User: What surface does this minibinder cover on its target, a pyridine nucleotide-disulfide oxidoreductase from a Thermoplasmata archaeon?

Target: MVVEKKEAISIIVYDNHFDKLMMPMIVAQGALAMGWEVNIFYTFFGLQGLMRKRNPKLPGMFRFFTGMIQKKMAKQKVMSYKEFMRSNIEMGAHIWACNMSMEMMGWKKKDMFEGVKVAGVAKYLDMSADASINLAFG

Starting binder: MEEVIKLLEEAKKEMPGDDEEVKKVLKTAKVILEILMEGGDDPEAQEILEYVAKAAGVILLLIKKKKKKN

Folding the sequences together gives this model.
């Protein structure tokens, strides 16, 4: 059976650093603006990006510059990571939290951004199978 | 860095019509890239650049696909 690819992007995020969390938000916003379906699956360390009260940091020595970068983004009237996440959800992005990772970390859906859905890896694989673009961050 | 900026500028030129939402996304990507790269030639900066390049390339691809439909 031939699986026809659809206008959808499937993204898996498994790292919690600012750059790896921010770039999926930009891709998602652009794709949604152009009418594409967006599915983003957060697992392992990436799950931290779905927590409302956590602030992602840049990797290594750059972690100390995260606040300065966020202030510069605000000066340029660029949305913050959290504002991007809420905007993407509002525009119809499907944001999935890995259920097994949630259990391992002790993190609950109630502490995540509104609109986040819970699924296992099988859901991610299903979404990826017919998506025209597949990306990984982490 | 200049390669990613060129991709974003090409995407702006290839954009169908005057879609303000797409313009805003491209400006956002450029601003974030410039801010993230103010740190110089650090090897970790090179890895960050790869993720920014991936995002820029995907946006350009989507713009080109939309143009073919028109």
């Amino acid at each position: 059976m031939v699986v026809e690819k659809k206008e959808a992007i499937s993204i898996i995020v498994y790292d919690n650093h600012f750059d790896k969390l921010m770039m999926p938000m930009i891709v998602a916003q652009g794709a949604l603006a152009m009418g594409w379906e967006v599915n983003i699956f957060y697992t392992f360390f990436g799950l931290q990006g779905l927590m409302r009260k956590r602030n992602p940091k840049l990797p290594g020595m750059f972690r100390f510059f995260t606040g300065m970068i966020q202030k510069k983004m605000a000066k340029q009237k660029v949305m913050s990571y959290k504002e991007f996440m809420r905007s993407n959800i509002e525009m119809g992005a499907h944001i999935w939290a890995c259920n097994m990772s949630m259990e391992m970390m002790g993190w609950k859906k109630k502490d995540m951004f509104e609109g986040v859905k819970v699924a296992g890896v099988a859901k991610y694989l299903d979404m990826s199978a017919d998506a025209s673009i597949n990306l990984a961050f982490g | 860095m200049e390669e990613v900026i060129k991709l974003l500028e090409e995407a702006k030129k290839e954009m169908p019509g005057d879609d303000e939402e797409v313009k805003k996304v491209l400006k956002t990507a450029k601003v974030i890239l410039e801010i993230l790269m103010e740190g110089g030639d650090d090897p970790e900066a090179q890895e960050i650049l790869e993720y920014v390049a991936k995002a820029a390339g995907v946006i350009l691809l989507l713009i080109k696909k939309k143009k073919k439909k028109n």

Model: A largely hydrophobic one. Binder helices 2 and 3 cover the target's helical face around M23, I26 and M34, reaching its loop at F62 and strand at F137. Every structure and outcome here is a computed prediction, with no laboratory measurement behind it.

User: Is the candidate with L36->M and I48->V a predicted improvement on the start?

Model: Yes, and it becomes the template, the best design so far. L36 has no steady contact, whereas flexible methionine reaches target F62. Valine keeps isoleucine's contacts with target D19 and P59. The added hydrophobic contact may explain the gain, though neither mutation is tested alone.

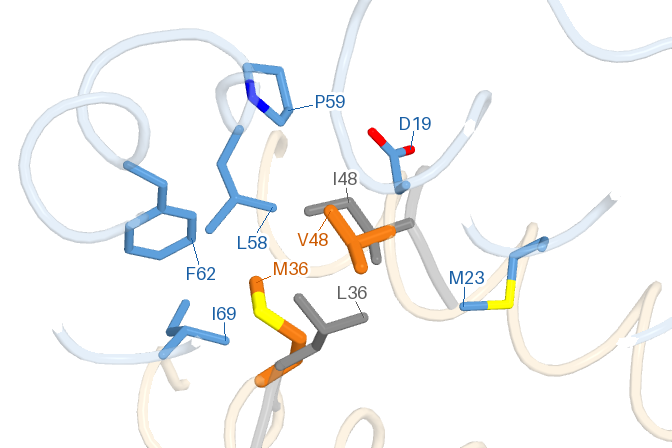
I48->V and L36->M near target D19, P59 and F62, with old side chains gray, new ones orange and target residues blue. These views use one predicted model apiece and draw its polar contacts as dashes; the discussion ignores those that don't recur across predictions.

User: If built, would a candidate with K54->W and L62->Y beat the template?

Model: Probably not; it would fall far short, with no reliable placement predicted. K54 hydrogen-bonds to the backbone of target A136, and L62 nestles among target I9, A31, M34 and W36. The aromatic replacements may break that bond or crowd that pocket.

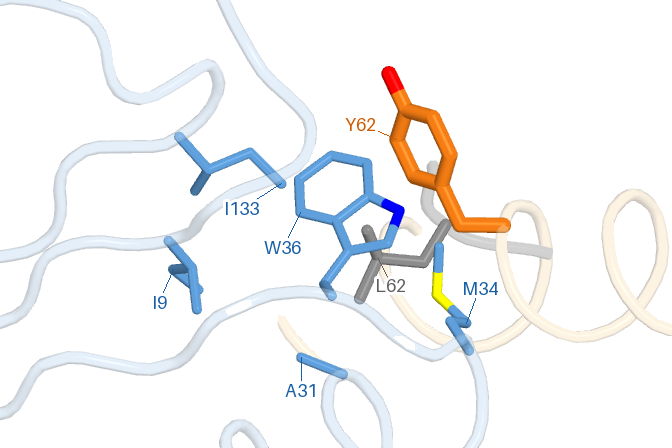
L62->Y among target I9, A31, M34 and W36.

User: What is your estimate for binding with K27->L, I35->Q, V52->G and L62->F?

Model: Much weaker, by this estimate, and the binder's position is uncertain. Leucine cannot make K27's hydrogen bond to the backbone of target Q76. Glutamine puts a polar group by target I69, glycine removes the side chain touching target M23, and phenylalanine enlarges position 62. Any could contribute.

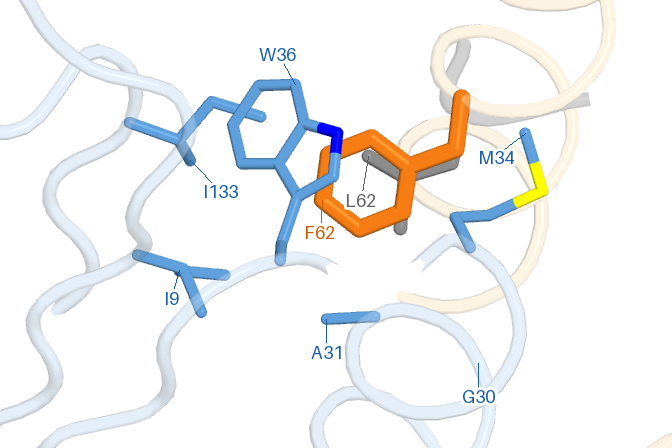
L62->F beside target A31, M34 and W36.

User: Do V25->A, Y51->D, V58->T and L62->M improve predicted binding?

Model: Yes, greatly, making this the new template. Alanine keeps target I26 and Q29 and adds F84. Aspartate gives up tyrosine's hydrogen bond to target G138 but forms a salt bridge with K20, despite the like-charged target D19 nearby. Threonine trades target V27 for I133, keeping L135. Methionine loses target I9 but retains A31, M34 and W36. Charge pairing and easier packing plausibly help, but the credit cannot be divided.

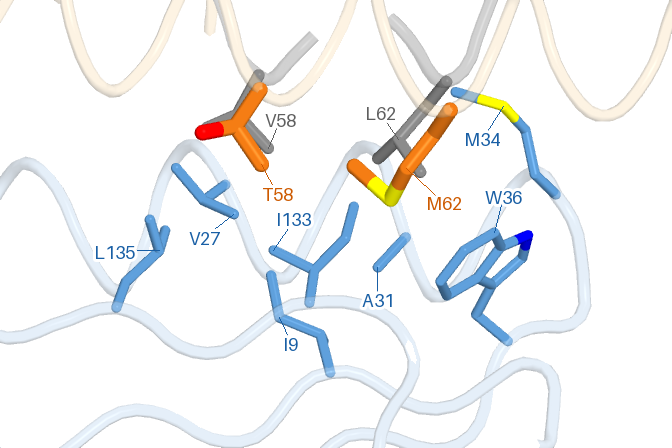
L62->M and V58->T near target M34, W36, I133 and L135.

User: Would E10->Q with K27->R be expected to beat the template?

Model: Probably not; they'd be even, so the template stays. Position 10 makes no steady contact either way. Arginine keeps target V78 but loses the hydrogen bond to Q76, which suggests that bond is dispensable here.

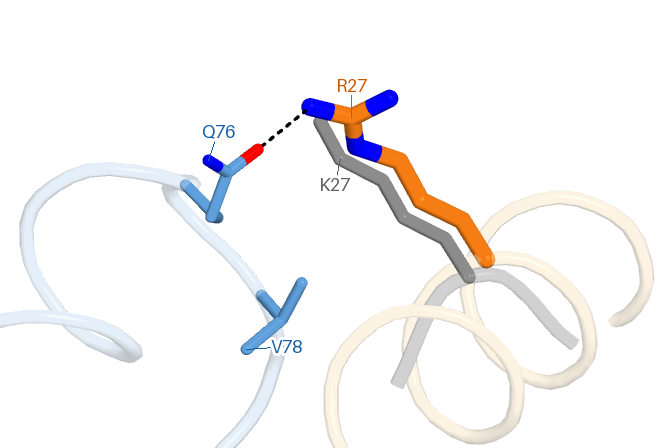
K27->R beside target Q76 and V78.

User: Do D19->F and I59->W strengthen, weaken or preserve binding?

Model: They weaken it sharply, as modelled. Binder position 19 still touches target A33. Tryptophan leaves isoleucine's partner, target V27, for I26 and G30, hydrogen-bonding to the I26 backbone. Binder E38 also loses its salt bridge with target K72, so the large ring may be shifting the helices.

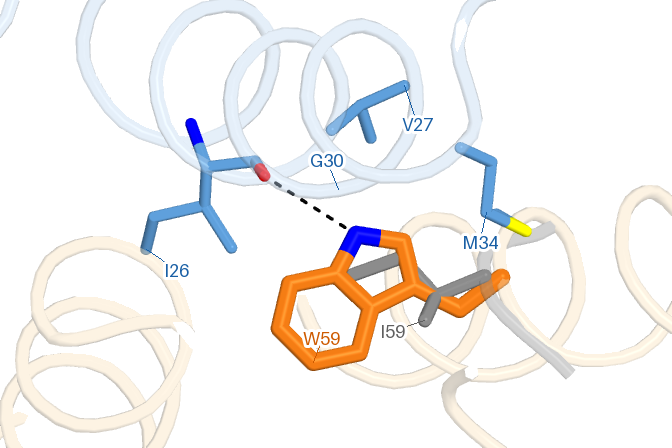
I59->W near target I26, V27 and G30.

User: Is V48->H with V52->M an improvement?

Model: No, it's a big predicted step backward, without a dependable bound arrangement. The valines rest against target D19 and M23, respectively, where larger side chains may not fit.

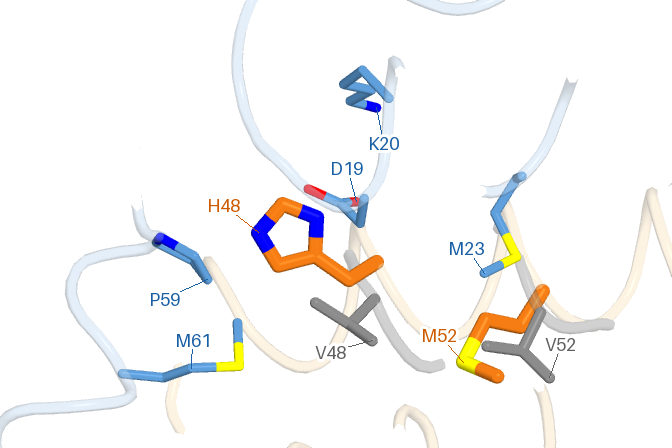
V48->H and V52->M near target D19 and M23.

User: Suppose a candidate had A25->W and K27->I. Would it bind better?

Model: Probably not; it is expected to fall well short. Tryptophan retains target I26 but loses alanine's Q29 and F84 contacts, as though too large to settle in. Isoleucine still touches target Q76 but loses the hydrogen bond and V78.

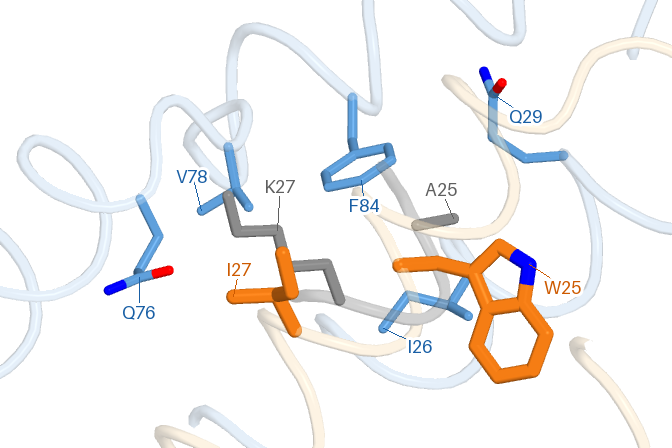
A25->W and K27->I near target I26, Q29, Q76 and F84.

User: What is the estimated effect of V31->I and E44->D?

Model: Stronger binding, by this estimate, and both enter the template. Valine touches target Q76, while isoleucine's extra carbon extends the contact to K72 and M73. Aspartate keeps target P59 and adds F62. Closer packing may outweigh the loss of binder E38's salt bridge with target K72.

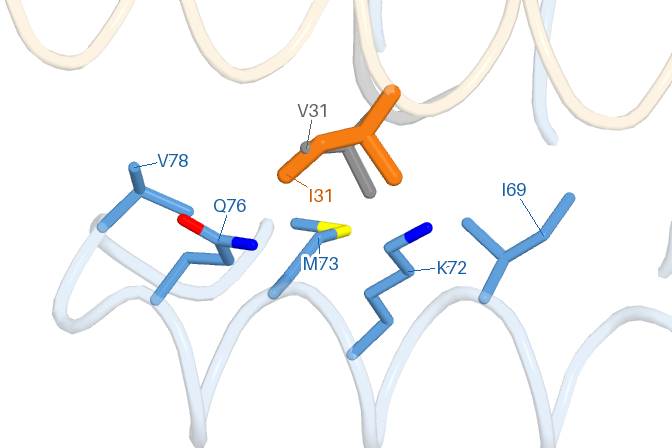
V31->I beside target K72, M73 and Q76.

User: Do A25->M, E47->Q, D51->Y and A55->W improve on the template?

Model: No, the prediction is far worse and finds no convincing placement. E47 and D51 both pair with target K20, and their replacements are uncharged. The alanines, facing target I26 and M23, become bulky. Lost attraction and crowding are both plausible.

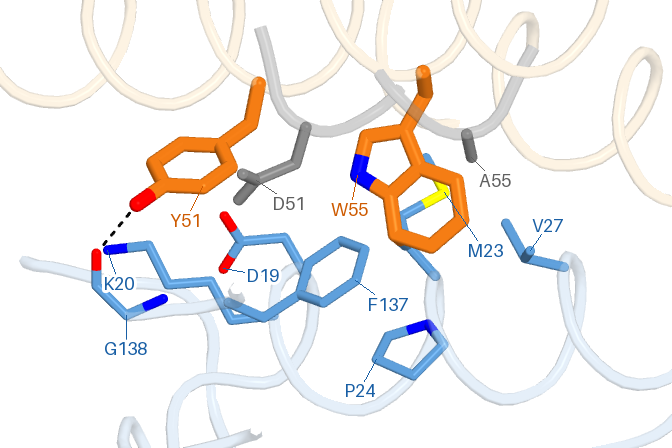
D51->Y and A55->W near target K20, M23 and F137.

User: Would a candidate carrying D19->N, I31->V, I32->Q and D51->P come out ahead?

Model: Probably not; it is modelled far behind. Asparagine only grazes target A33, and valine loses target K72. Glutamine sets a polar group against target F18 and M22, isoleucine's hydrophobic partners. Proline forfeits the salt bridge with target K20 and may distort helix 3.

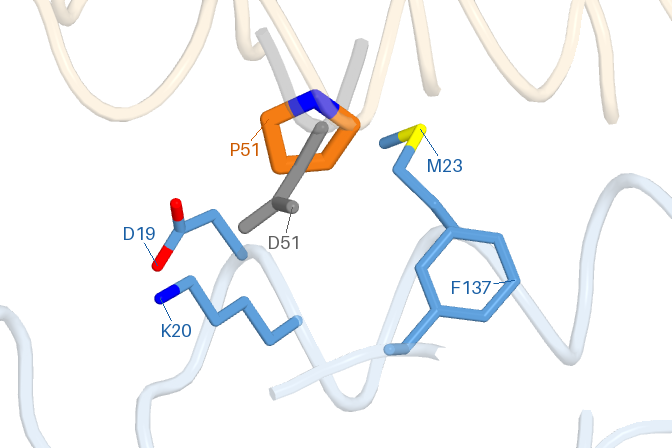
D51->P near target K20, M23 and F137.

User: How do you expect V22->T and K27->R to affect binding?

Model: They weaken it, by this estimate. Valine only brushes the target, whereas threonine contacts G30 and hydrogen-bonds to the Q29 backbone. However, binder M15, P16 and E21 lose target G30, M34 and M79, respectively. Arginine again loses target Q76, but it was tolerated earlier, so threonine is the likelier cause.

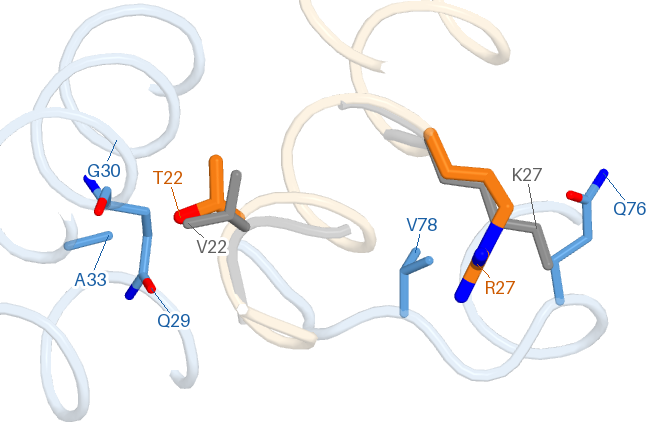
K27->R and V22->T near target Q29, G30, Q76 and V78.

User: Is D19->L with K66->Y a predicted improvement?

Model: No, it's a step backward. Leucine makes only faint contact with target A33, aspartate's partner. Tyrosine stays against target M34 but loses lysine's hydrogen bond to its backbone. Binder M15 and P16 also leave M34, suggesting this edge loosens.

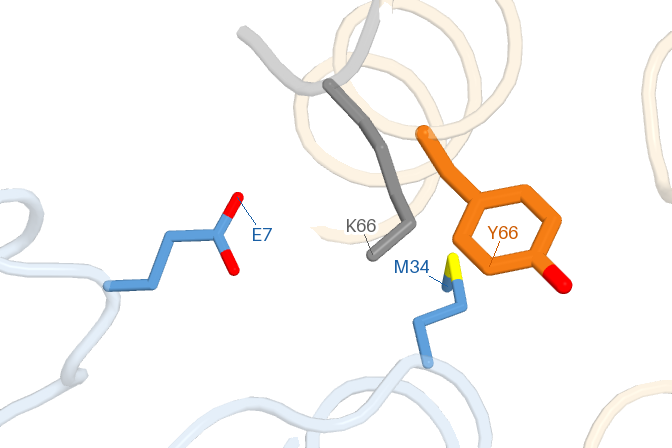
K66->Y near target E7 and M34.

User: If built, would G39->F with A45->G outdo the template?

Model: Probably not; it is predicted to trail badly. Phenylalanine turns a marginal contact into packing against target F62 and F65, but position 45 nearly loses F62. Glycine there may also destabilize helix 3.

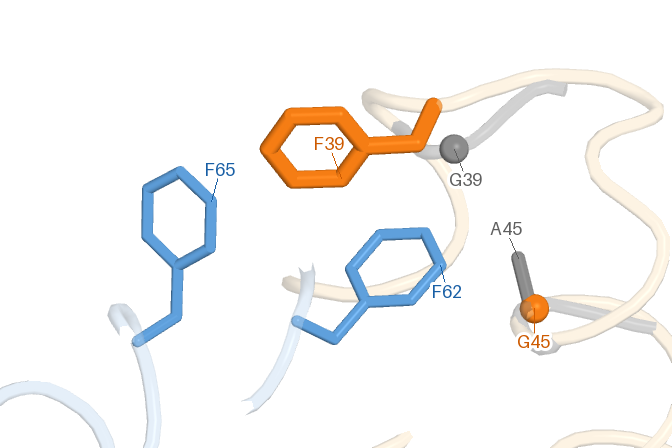
G39->F and A45->G beside target F62 and F65.

User: What is your estimate for V22->T with V52->I?

Model: Binding weakens, as computed. Isoleucine keeps valine's contact with target M23. Threonine again bonds to target Q29, and the same M15, P16 and E21 contacts vanish from the binder. The repetition points toward threonine without isolating it.

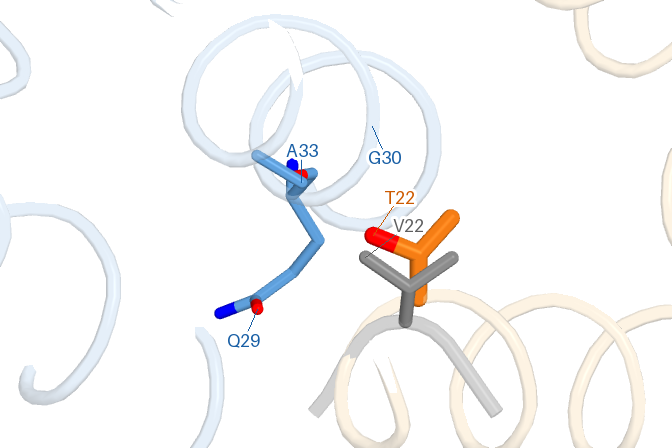
V22->T near target Q29, G30 and A33.

User: Do E21->K, I31->V, A45->G and V52->I make an improvement?

Model: No, they are a large predicted setback. Position 21 moves from target M79 to M91, valine gives up target K72 and M73, and glycine again nearly loses target F62. Position 52 keeps target M23. Thinner packing at 31 and 45 may be responsible.

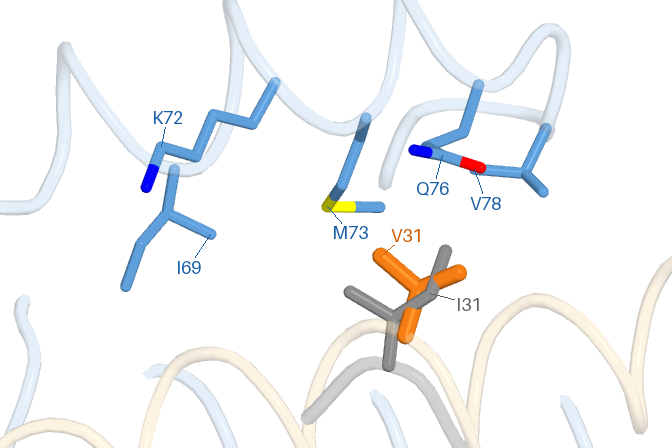
I31->V beside target K72, M73 and Q76.

User: Would D19->E with A45->E be expected to beat the template?

Model: Probably not; it would fall far short. Position 19 keeps target A33, but position 45 loses target F62 and has no steady partner. A charged side chain likely suits that aromatic surface poorly.

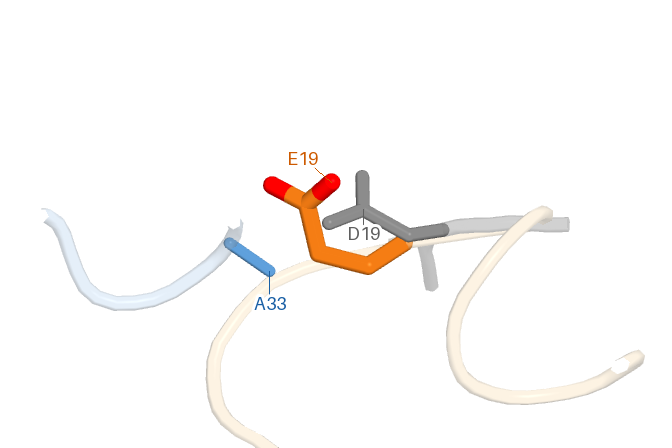
D19->E beside target A33.

User: Which design is best overall?

Model: The template carrying V25->A, V31->I, L36->M, E44->D, I48->V, Y51->D, V58->T and L62->M. Its modelled interface is confident, and it is predicted to bind far better than the start.

Final binder: MEEVIKLLEEAKKEMPGDDEEVKKALKTAKIILEIMMEGGDDPDAQEVLEDVAKAAGTILLMIKKKKKKN

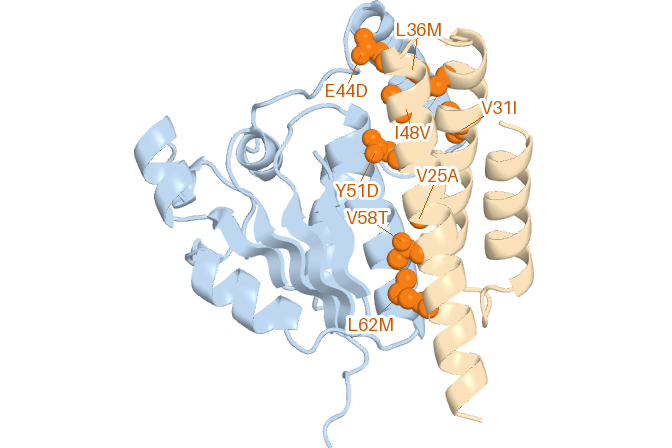
The whole final complex, with the target pale blue, the binder pale orange and side chains that differ from the start as orange spheres.

User: What does this target want from a binder?

Model: The predictions favor closely fitted, modest side chains across its hydrophobic face. On binder helix 2, that means A25 against target I26, I31 against M73, I32 against F18 and M22, and M36 against F62. On helix 3, it means A45 against target F62, V48 against P59, V52 and A55 against M23, I59 against V27, and M62 against M34 and W36.

Around that core, they favor binder D44 near target F62, T58 against L135, acidic E47 and D51 beside K20, and lysines at 54 and 66 bonding to the target backbone.

They disfavor large aromatics at binder 25, 55, 59 and 62, glycine or glutamate at 45, proline at 51 and threonine at 22. These preferences are inferred from mutations made in combination, and a new hydrogen bond or contact can accompany weaker predicted binding when others are lost.